# Substitutions in a minibinder against ribosomal protein uL5

The target is the large ribosomal subunit protein uL5.

Target sequence: MKEAEMKANPMREILIDKVVINIGVGESGERHKKAYELLEQLTGQKPAITYAEKTIKNFGIRRGEAIGVKVTLRGEKAVKFLKDALSVKEFRLSRRQVGNGEFSFGIAEHIDLPGVSYDPDVGIFGMDVCVSLRRRGYRVARRRRARAKVGKDHRITKEETIEFLKSLGVEVA

Starting binder sequence: GYKEKVRKALEFLKKYGGDQFQEDIELLERFLERGSDDEPGYQYAISIEIRFLEQNPDFEDDEDDQ

All structures and outcomes here are computed predictions, and none has been tested in the laboratory.

## Design 1: Binder positions 46 and 59

Threonine in place of Ile46, together with alanine in place of Phe59, gives a predicted loss against the starting baseline. Ile46, in the binder's third helix, originally rests against target Gly24, Val25 and Phe59, while the binder's own Phe59 makes a backbone hydrogen bond from a loop to target Lys54. The variant cannot be placed reliably. Smaller side chains may remove useful nonpolar surface, but the effects cannot be separated.

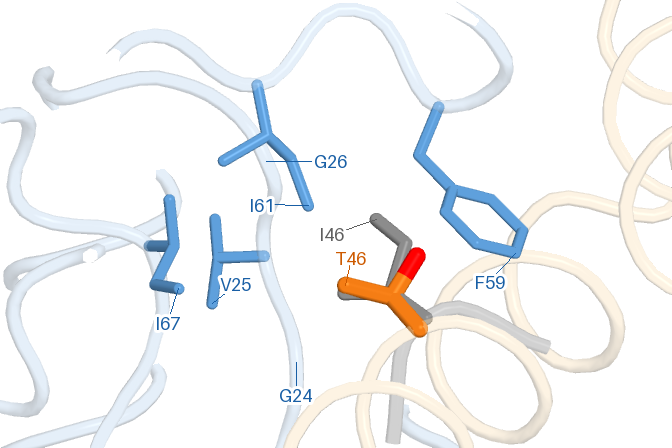
Threonine in place of Ile46 near target Gly24, Val25 and Phe59, with the old side chain gray, the new one orange and target residues blue. Dashes in these pictures mark polar contacts in a single prediction; some don't hold up in repeat predictions, and the text doesn't count them.

## Design 2: Binder position 63

Leucine in place of Glu63 leaves the prediction essentially unchanged. Neither side chain holds a lasting contact with the target from this tail position. Binder Arg51 loses its hydrogen bond to target Ser104 at no evident cost, and the baseline stands.

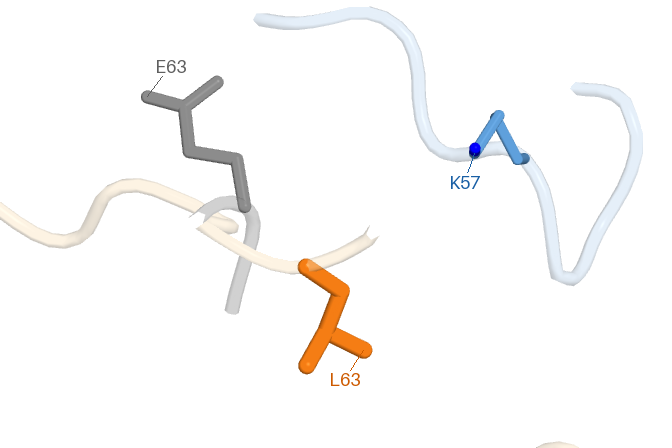
Leucine in place of Glu63, near target Lys57.

## Design 3: Binder positions 22 and 23

A predicted loss follows from tryptophan in place of Gln22 and leucine in place of Glu23, both in the second helix. Gln22 lies against target Arg96. Glu23 forms a salt bridge with that arginine, hydrogen-bonds to Ser94 and touches Gln97. The variant's position is uncertain, but leucine can supply neither polar interaction, which may contribute to the loss.

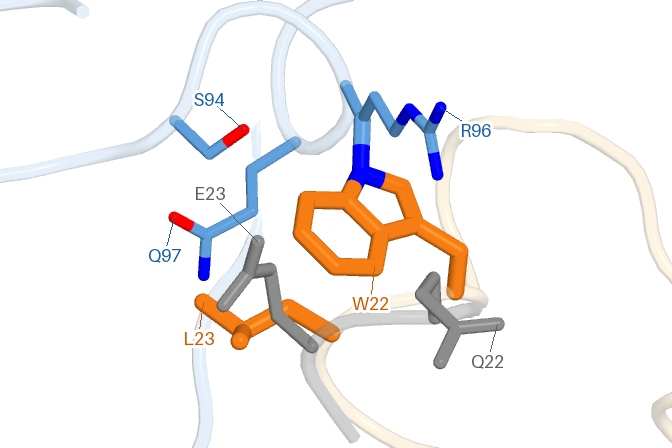
Tryptophan in place of Gln22 and leucine in place of Glu23, by target Ser94, Arg96 and Gln97.

## Design 4: Binder position 24

With phenylalanine in place of Asp24, the result is a predicted loss. The aspartate, in the second helix, only grazes target Gly106, and the variant has no dependable binding geometry. A light contact need not mean there is room for an aromatic ring.

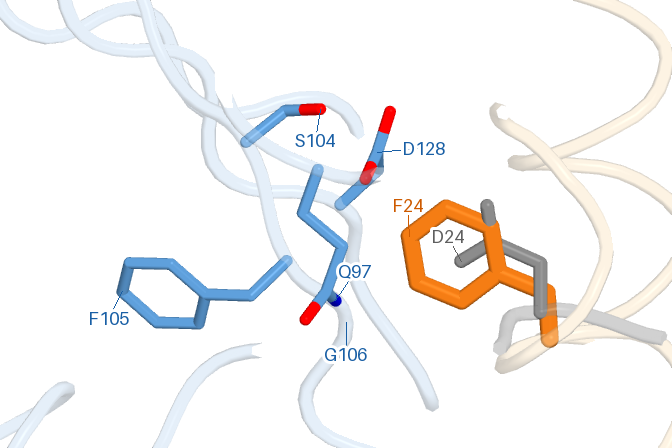
Phenylalanine in place of Asp24, near target Ser104, Gly106 and Asp128.

## Design 5: Binder position 45

Tryptophan in place of Ala45 produces a predicted loss. This third-helix alanine just reaches target Phe59, and with tryptophan the complex is no longer modelled with confidence. The bulky indole may crowd the interface or the binder's own helices.

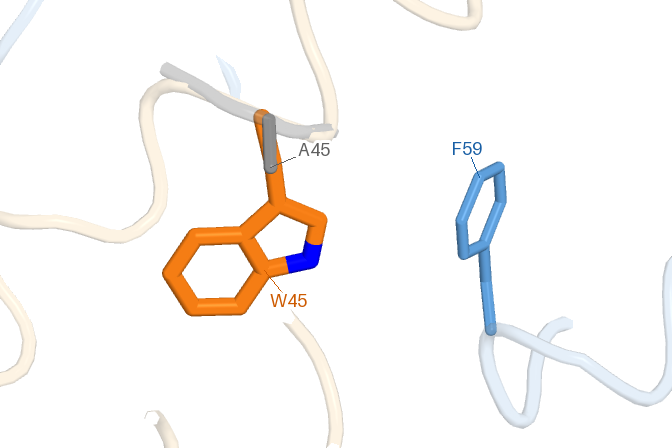
Tryptophan in place of Ala45, beside target Phe59.

## Design 6: Binder position 49

Methionine in place of Glu49 brings a predicted gain and becomes the baseline. Both side chains reach from the third helix to target Ile56 and Phe59. These neighbors are nonpolar, so methionine probably helps by covering them without burying a charge.

Elsewhere, binder Tyr44 gains contact with target Gly126, and Ile50 with target Asn22. Binder Tyr42 and Ile46 slip off target Phe59, and Arg51 loses its bond to target Ser104.

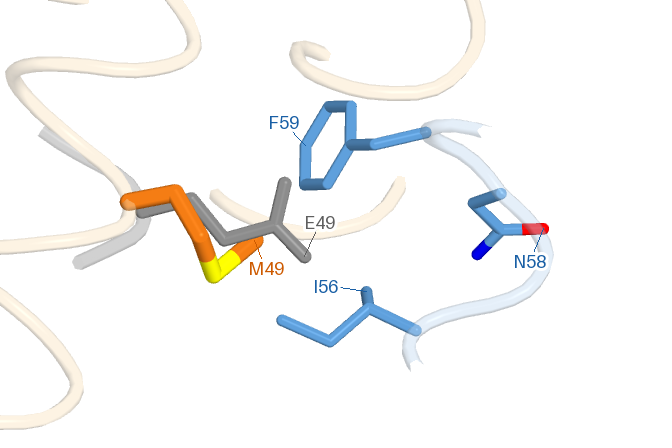
Methionine in place of Glu49, by target Ile56 and Phe59.

## Design 7: Binder position 20

Arginine in place of Gln20 yields a predicted gain. From the loop between the first two helices, glutamine only brushes target Arg96 and Gln97. Arginine hydrogen-bonds to the backbone of both and forms a salt bridge with target Glu102. Its length and positively charged, hydrogen-donating tip plausibly account for the benefit. Binder Ile46 also regains target Phe59, and the baseline now carries Arg20 and Met49.

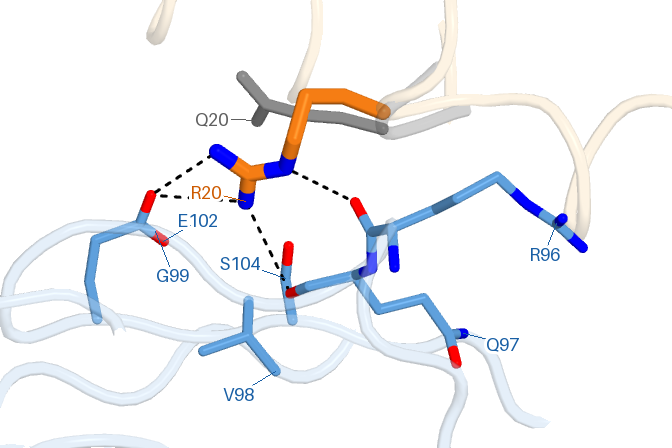
Arginine in place of Gln20, with target Arg96, Gln97 and Glu102.

## Design 8: Binder position 19

Glutamate in place of Asp19 makes no appreciable difference to the prediction. Either acidic residue lies against target Arg96 from the same loop, and the extra methylene adds no new interaction. Asp19 is retained.

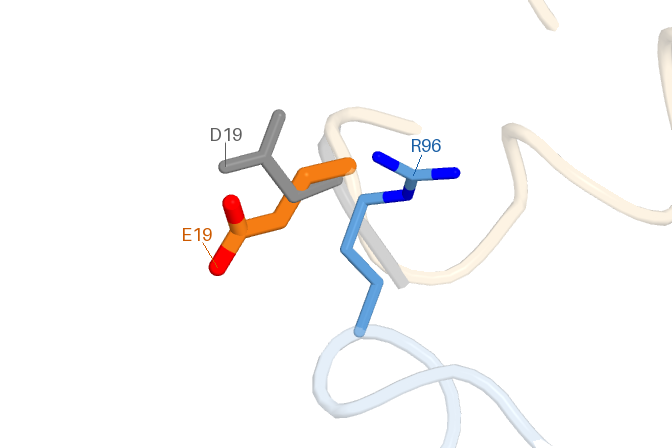
Glutamate in place of Asp19, next to target Arg96.

## Design 9: Binder positions 5 and 31

Combining arginine in place of Lys5 with leucine in place of Phe31 leads to a predicted loss. Lys5, in the first helix, skims target Phe59, whereas arginine forms a salt bridge with target Glu27. In the second helix, leucine gives up the ring's contact with target Ala108. Binder Gln43 also loses its hydrogen bonds to the backbone of target Gly24 and Gly126. A new salt bridge thus does not guarantee a better design.

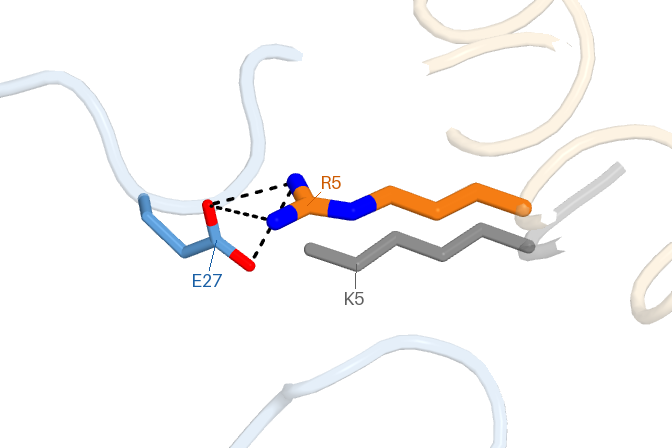
Arginine in place of Lys5, with target Glu27.

## Design 10: Binder position 5

Isoleucine in place of Lys5 causes a large predicted loss. Both residues make only glancing contact with target Phe59, so the local contacts do not explain it. Farther away, binder Tyr42 and Gln43 lose hydrogen bonds to the backbone of target Phe59 and Gly24, respectively, suggesting an indirect shift in how the binder sits.

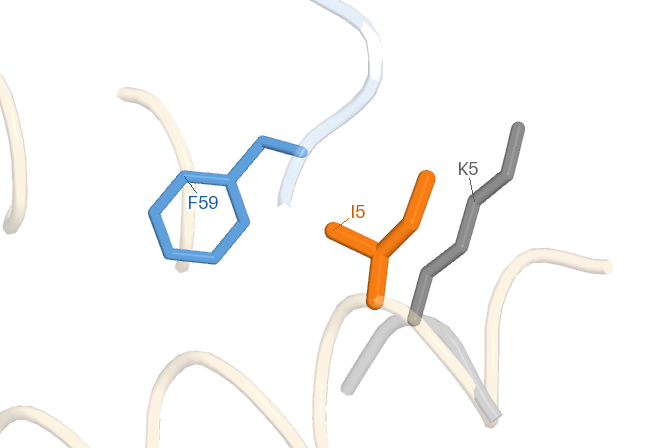
Isoleucine in place of Lys5, near target Phe59.

## Design 11: Binder positions 39 and 44

The predicted loss is large for methionine in place of Glu39 with valine in place of Tyr44, both in the third helix. Methionine touches target Glu27 and Arg31 but cannot keep glutamate's salt bridge to Arg31. Valine fails to reach target Gly106 and Gly126, where the tyrosine lies. Binder Leu27 also leaves target Ala108, and Gln43 loses its bonds to the target backbone. Either substitution, or both, could be responsible.

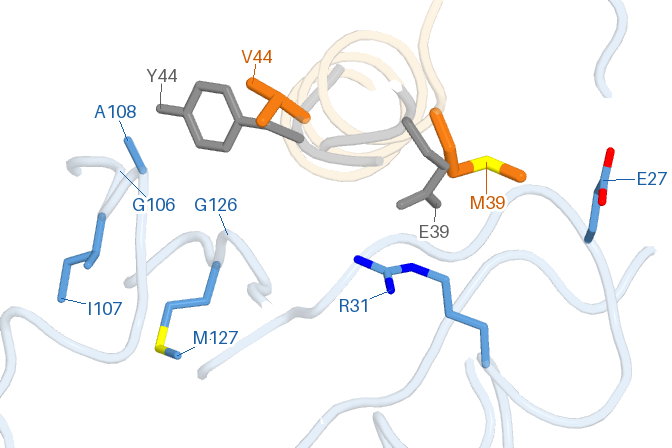
Methionine in place of Glu39 and valine in place of Tyr44, with target Arg31, Gly106 and Gly126.

## Design 12: Binder position 2

Tryptophan in place of Tyr2 results in a predicted loss. The tyrosine, early in the first helix, hydrogen-bonds to target Glu27, while tryptophan makes no persistent contact. Losing the hydroxyl is a plausible cause. Binder Lys8, Tyr42 and Ile46 also shed contacts, although Glu39 settles against target Arg31.

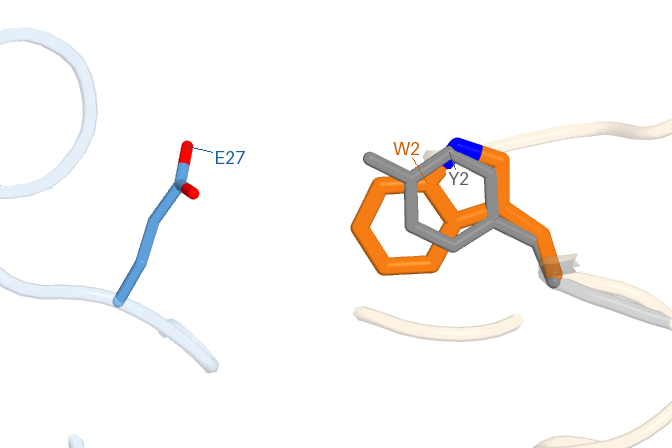
Tryptophan in place of Tyr2, near target Glu27.

## Design 13: Binder positions 31 and 50

Valine in place of Phe31 and glutamine in place of Ile50 together give a predicted loss. Valine, like leucine earlier, loses target Ala108. Ile50, in the third helix, fits against target Asn22, Thr50 and Ile67. Glutamine hydrogen-bonds to Asn22 and keeps Ile67 but leaves Thr50, and nearby backbone bonds rearrange. The added polar contact apparently does not repay the lost nonpolar ones.

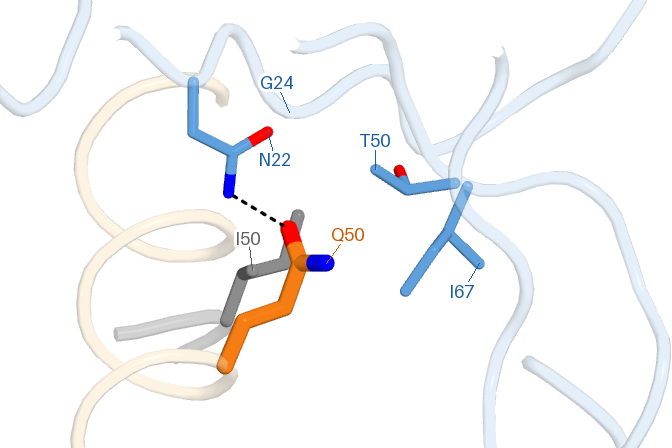
Glutamine in place of Ile50, among target Asn22, Thr50 and Ile67.

## Design 14: Binder position 39

On its own, threonine in place of Glu39 gives a predicted loss. Short and uncharged, it scarcely reaches target Arg31, and binder Tyr42 and Gln43 lose their bonds to the target backbone. Both replacements at position 39 remove the salt bridge, which suggests that the negative charge helps anchor the start of the third helix.

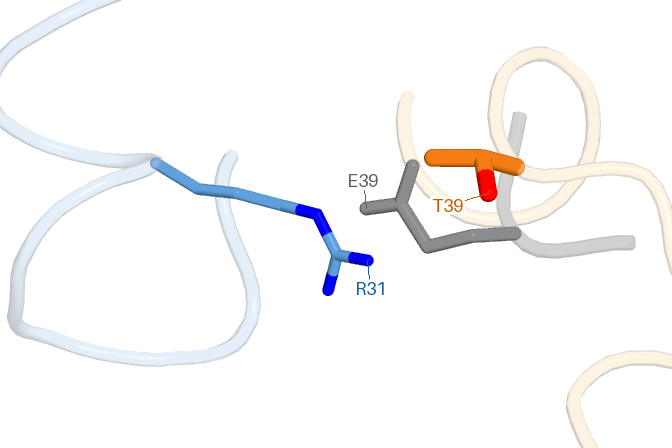
Threonine in place of Glu39, near target Arg31.

## Design 15: Binder positions 27 and 64

Phenylalanine in place of Leu27, paired with threonine in place of Asp64, is a predicted loss. The second-helix residue meets target Ala108 either way, while the tail loses aspartate's faint contact with target Thr55, Ile56 and Lys57. Binder Tyr44 parts from target Gly126, and Ile46 from target Ile61. These modest changes point to no clear cause.

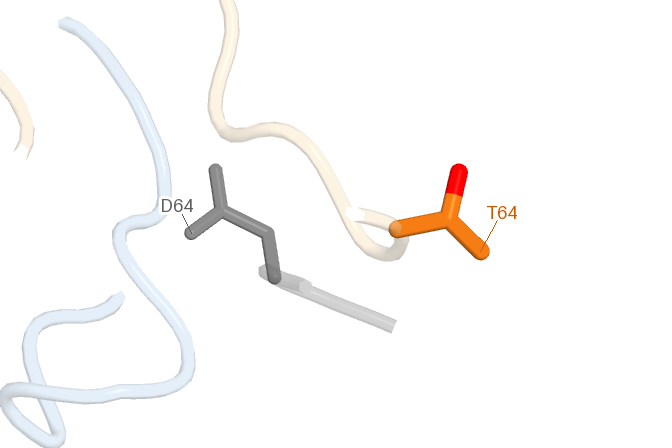
Threonine in place of Asp64, with the old binder overlaid on the new pose and no target residue close enough to draw.

## Design 16: Binder positions 44 and 65

A large predicted loss accompanies proline in place of Tyr44 and lysine in place of Asp65. Position 65 has no stable target contact before or after. Proline, like valine, loses target Gly106 and Gly126, and lacking an amide hydrogen it may also distort the helix. Tyr44 is the likelier source of the loss, since glycines leave room for a broad ring, though neither design changes it alone.

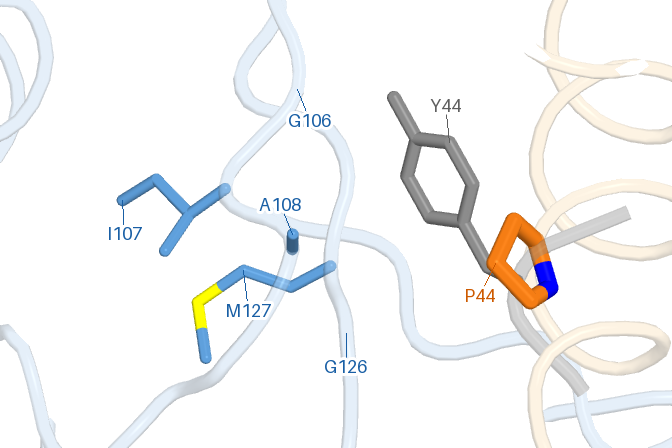
Proline in place of Tyr44, near target Gly106 and Gly126.

## Design 17: Binder positions 43 and 46

Phenylalanine in place of Gln43, with leucine in place of Ile46, comes out about level with the baseline, which is kept. The ring gives up glutamine's hydrogen bonds to the backbone of target Gly24 and Gly126 and lies against Val25, Arg31 and Phe125. Leucine retains target Gly24, Phe59 and Ile61, trading Gly26 for Val25 and Ile67. Nonpolar contact may offset the missing bonds, so their disappearance is an incomplete explanation for earlier losses.

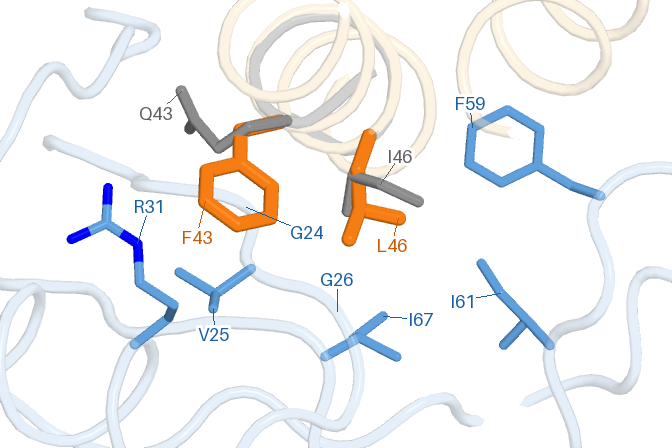
Phenylalanine in place of Gln43 and leucine in place of Ile46, with target Val25, Arg31, Phe59 and Ile67.

## Design 18: Binder positions 40 and 43

Valine in place of Pro40 and asparagine in place of Gln43 deliver a predicted gain, and both enter the baseline. Near the start of the third helix, valine meets target Ile124, which proline does not hold in the preceding baseline. The shorter asparagine exchanges bonds to target Gly24 and Gly126 for bonds to the Val25 backbone and Arg31. Other contacts shift too, with binder Ala45 reaching target Phe59 and Ile46 leaving Ile61. Either the nonpolar contact or the new bonding could be helping.

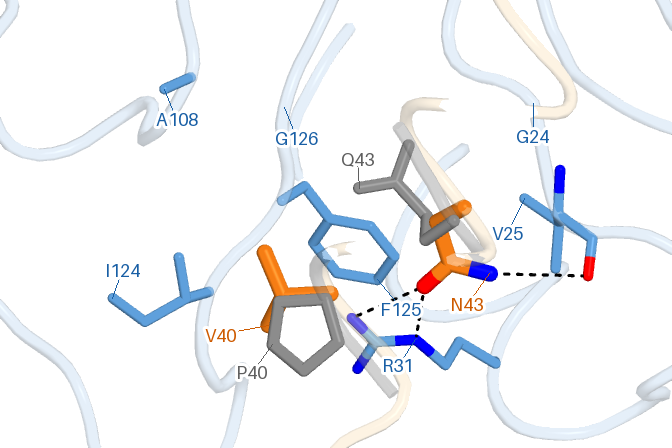
Valine in place of Pro40 and asparagine in place of Gln43, with target Val25, Arg31 and Ile124.

## Design 19: Binder positions 12 and 46

Leucine in place of Phe12, with methionine in place of Ile46, gives a predicted gain, and both are kept. Leucine reaches target Ile56 from the first helix, where phenylalanine has no regular partner in the baseline. Methionine retains target Gly24, Val25 and Phe59 and extends to Ile61 and Ile67. Binder Lys5 and Lys8 close on target Phe59, while Leu27 and Asn43 lose some contact.

Fuller coverage of this nonpolar patch is a plausible explanation. Leucine at position 46 reaches the same residues without a gain in design 17, however, so methionine cannot be credited alone.

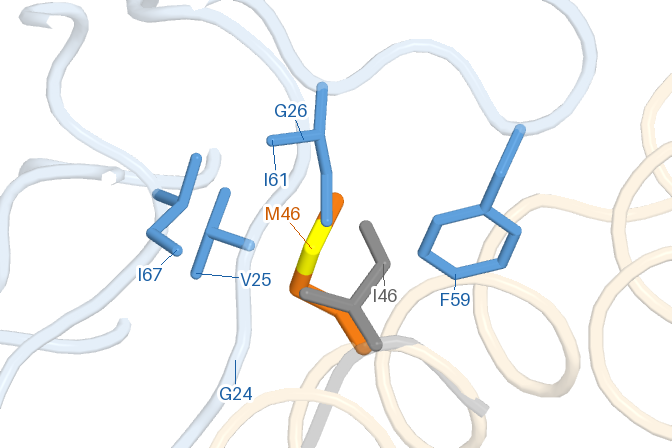
Methionine in place of Ile46, among target Val25, Phe59, Ile61 and Ile67.

## What the predictions favor against uL5

Design 19 is the best overall, with a confidently modelled interface and a large predicted gain over the start. It carries Leu12, Arg20, Val40, Asn43, Met46 and Met49.

Final binder sequence: GYKEKVRKALELLKKYGGDRFQEDIELLERFLERGSDDEVGYNYAMSIMIRFLEQNPDFEDDEDDQ

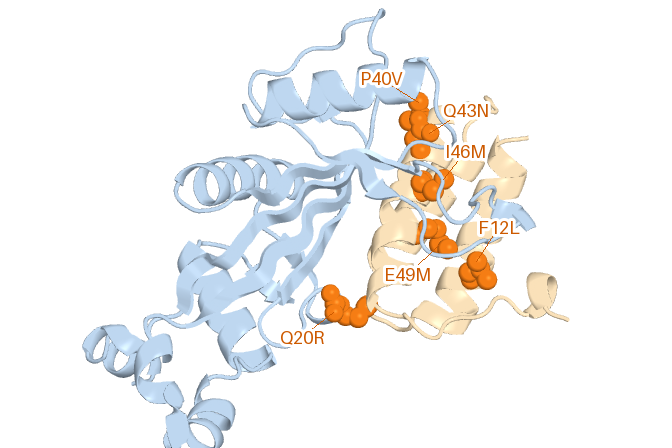
The final complex, with the target pale blue, the binder pale orange and the side chains that differ from the start as orange spheres.

The predictions favor nonpolar side chains over the patch formed by target Val25, Ile56, Phe59, Ile61 and Ile67. The binder's third helix supplies Met46, Met49 and Ile50, supported by Leu12 from the first helix. Of these, methionine at position 49 has the most direct evidence. Nearby, the better designs keep the ring of Tyr44 over target Gly106 and Gly126 and that of Phe31 against target Ala108, and add Val40 against target Ile124. These last preferences rest on paired substitutions.

Around these contacts, the predictions favor complementary charges. Binder Arg20 pairs with target Glu102 and the nearby backbone, Glu39 with target Arg31, and Glu23 with target Arg96. Arg51 meets target Asp128, though it is never varied. Position 43 accommodates different chemistries, and the substitutions at positions 19 and 63 make little difference.

The changes to avoid, on these predictions, are bulky rings at binder positions 24 and 45, removal of the acids that face target arginines, and smaller residues at the aromatic positions 31 and 44. Tyr2 and Lys5 are also best retained, since even a residue at the edge of the interface can matter to the modelled fit.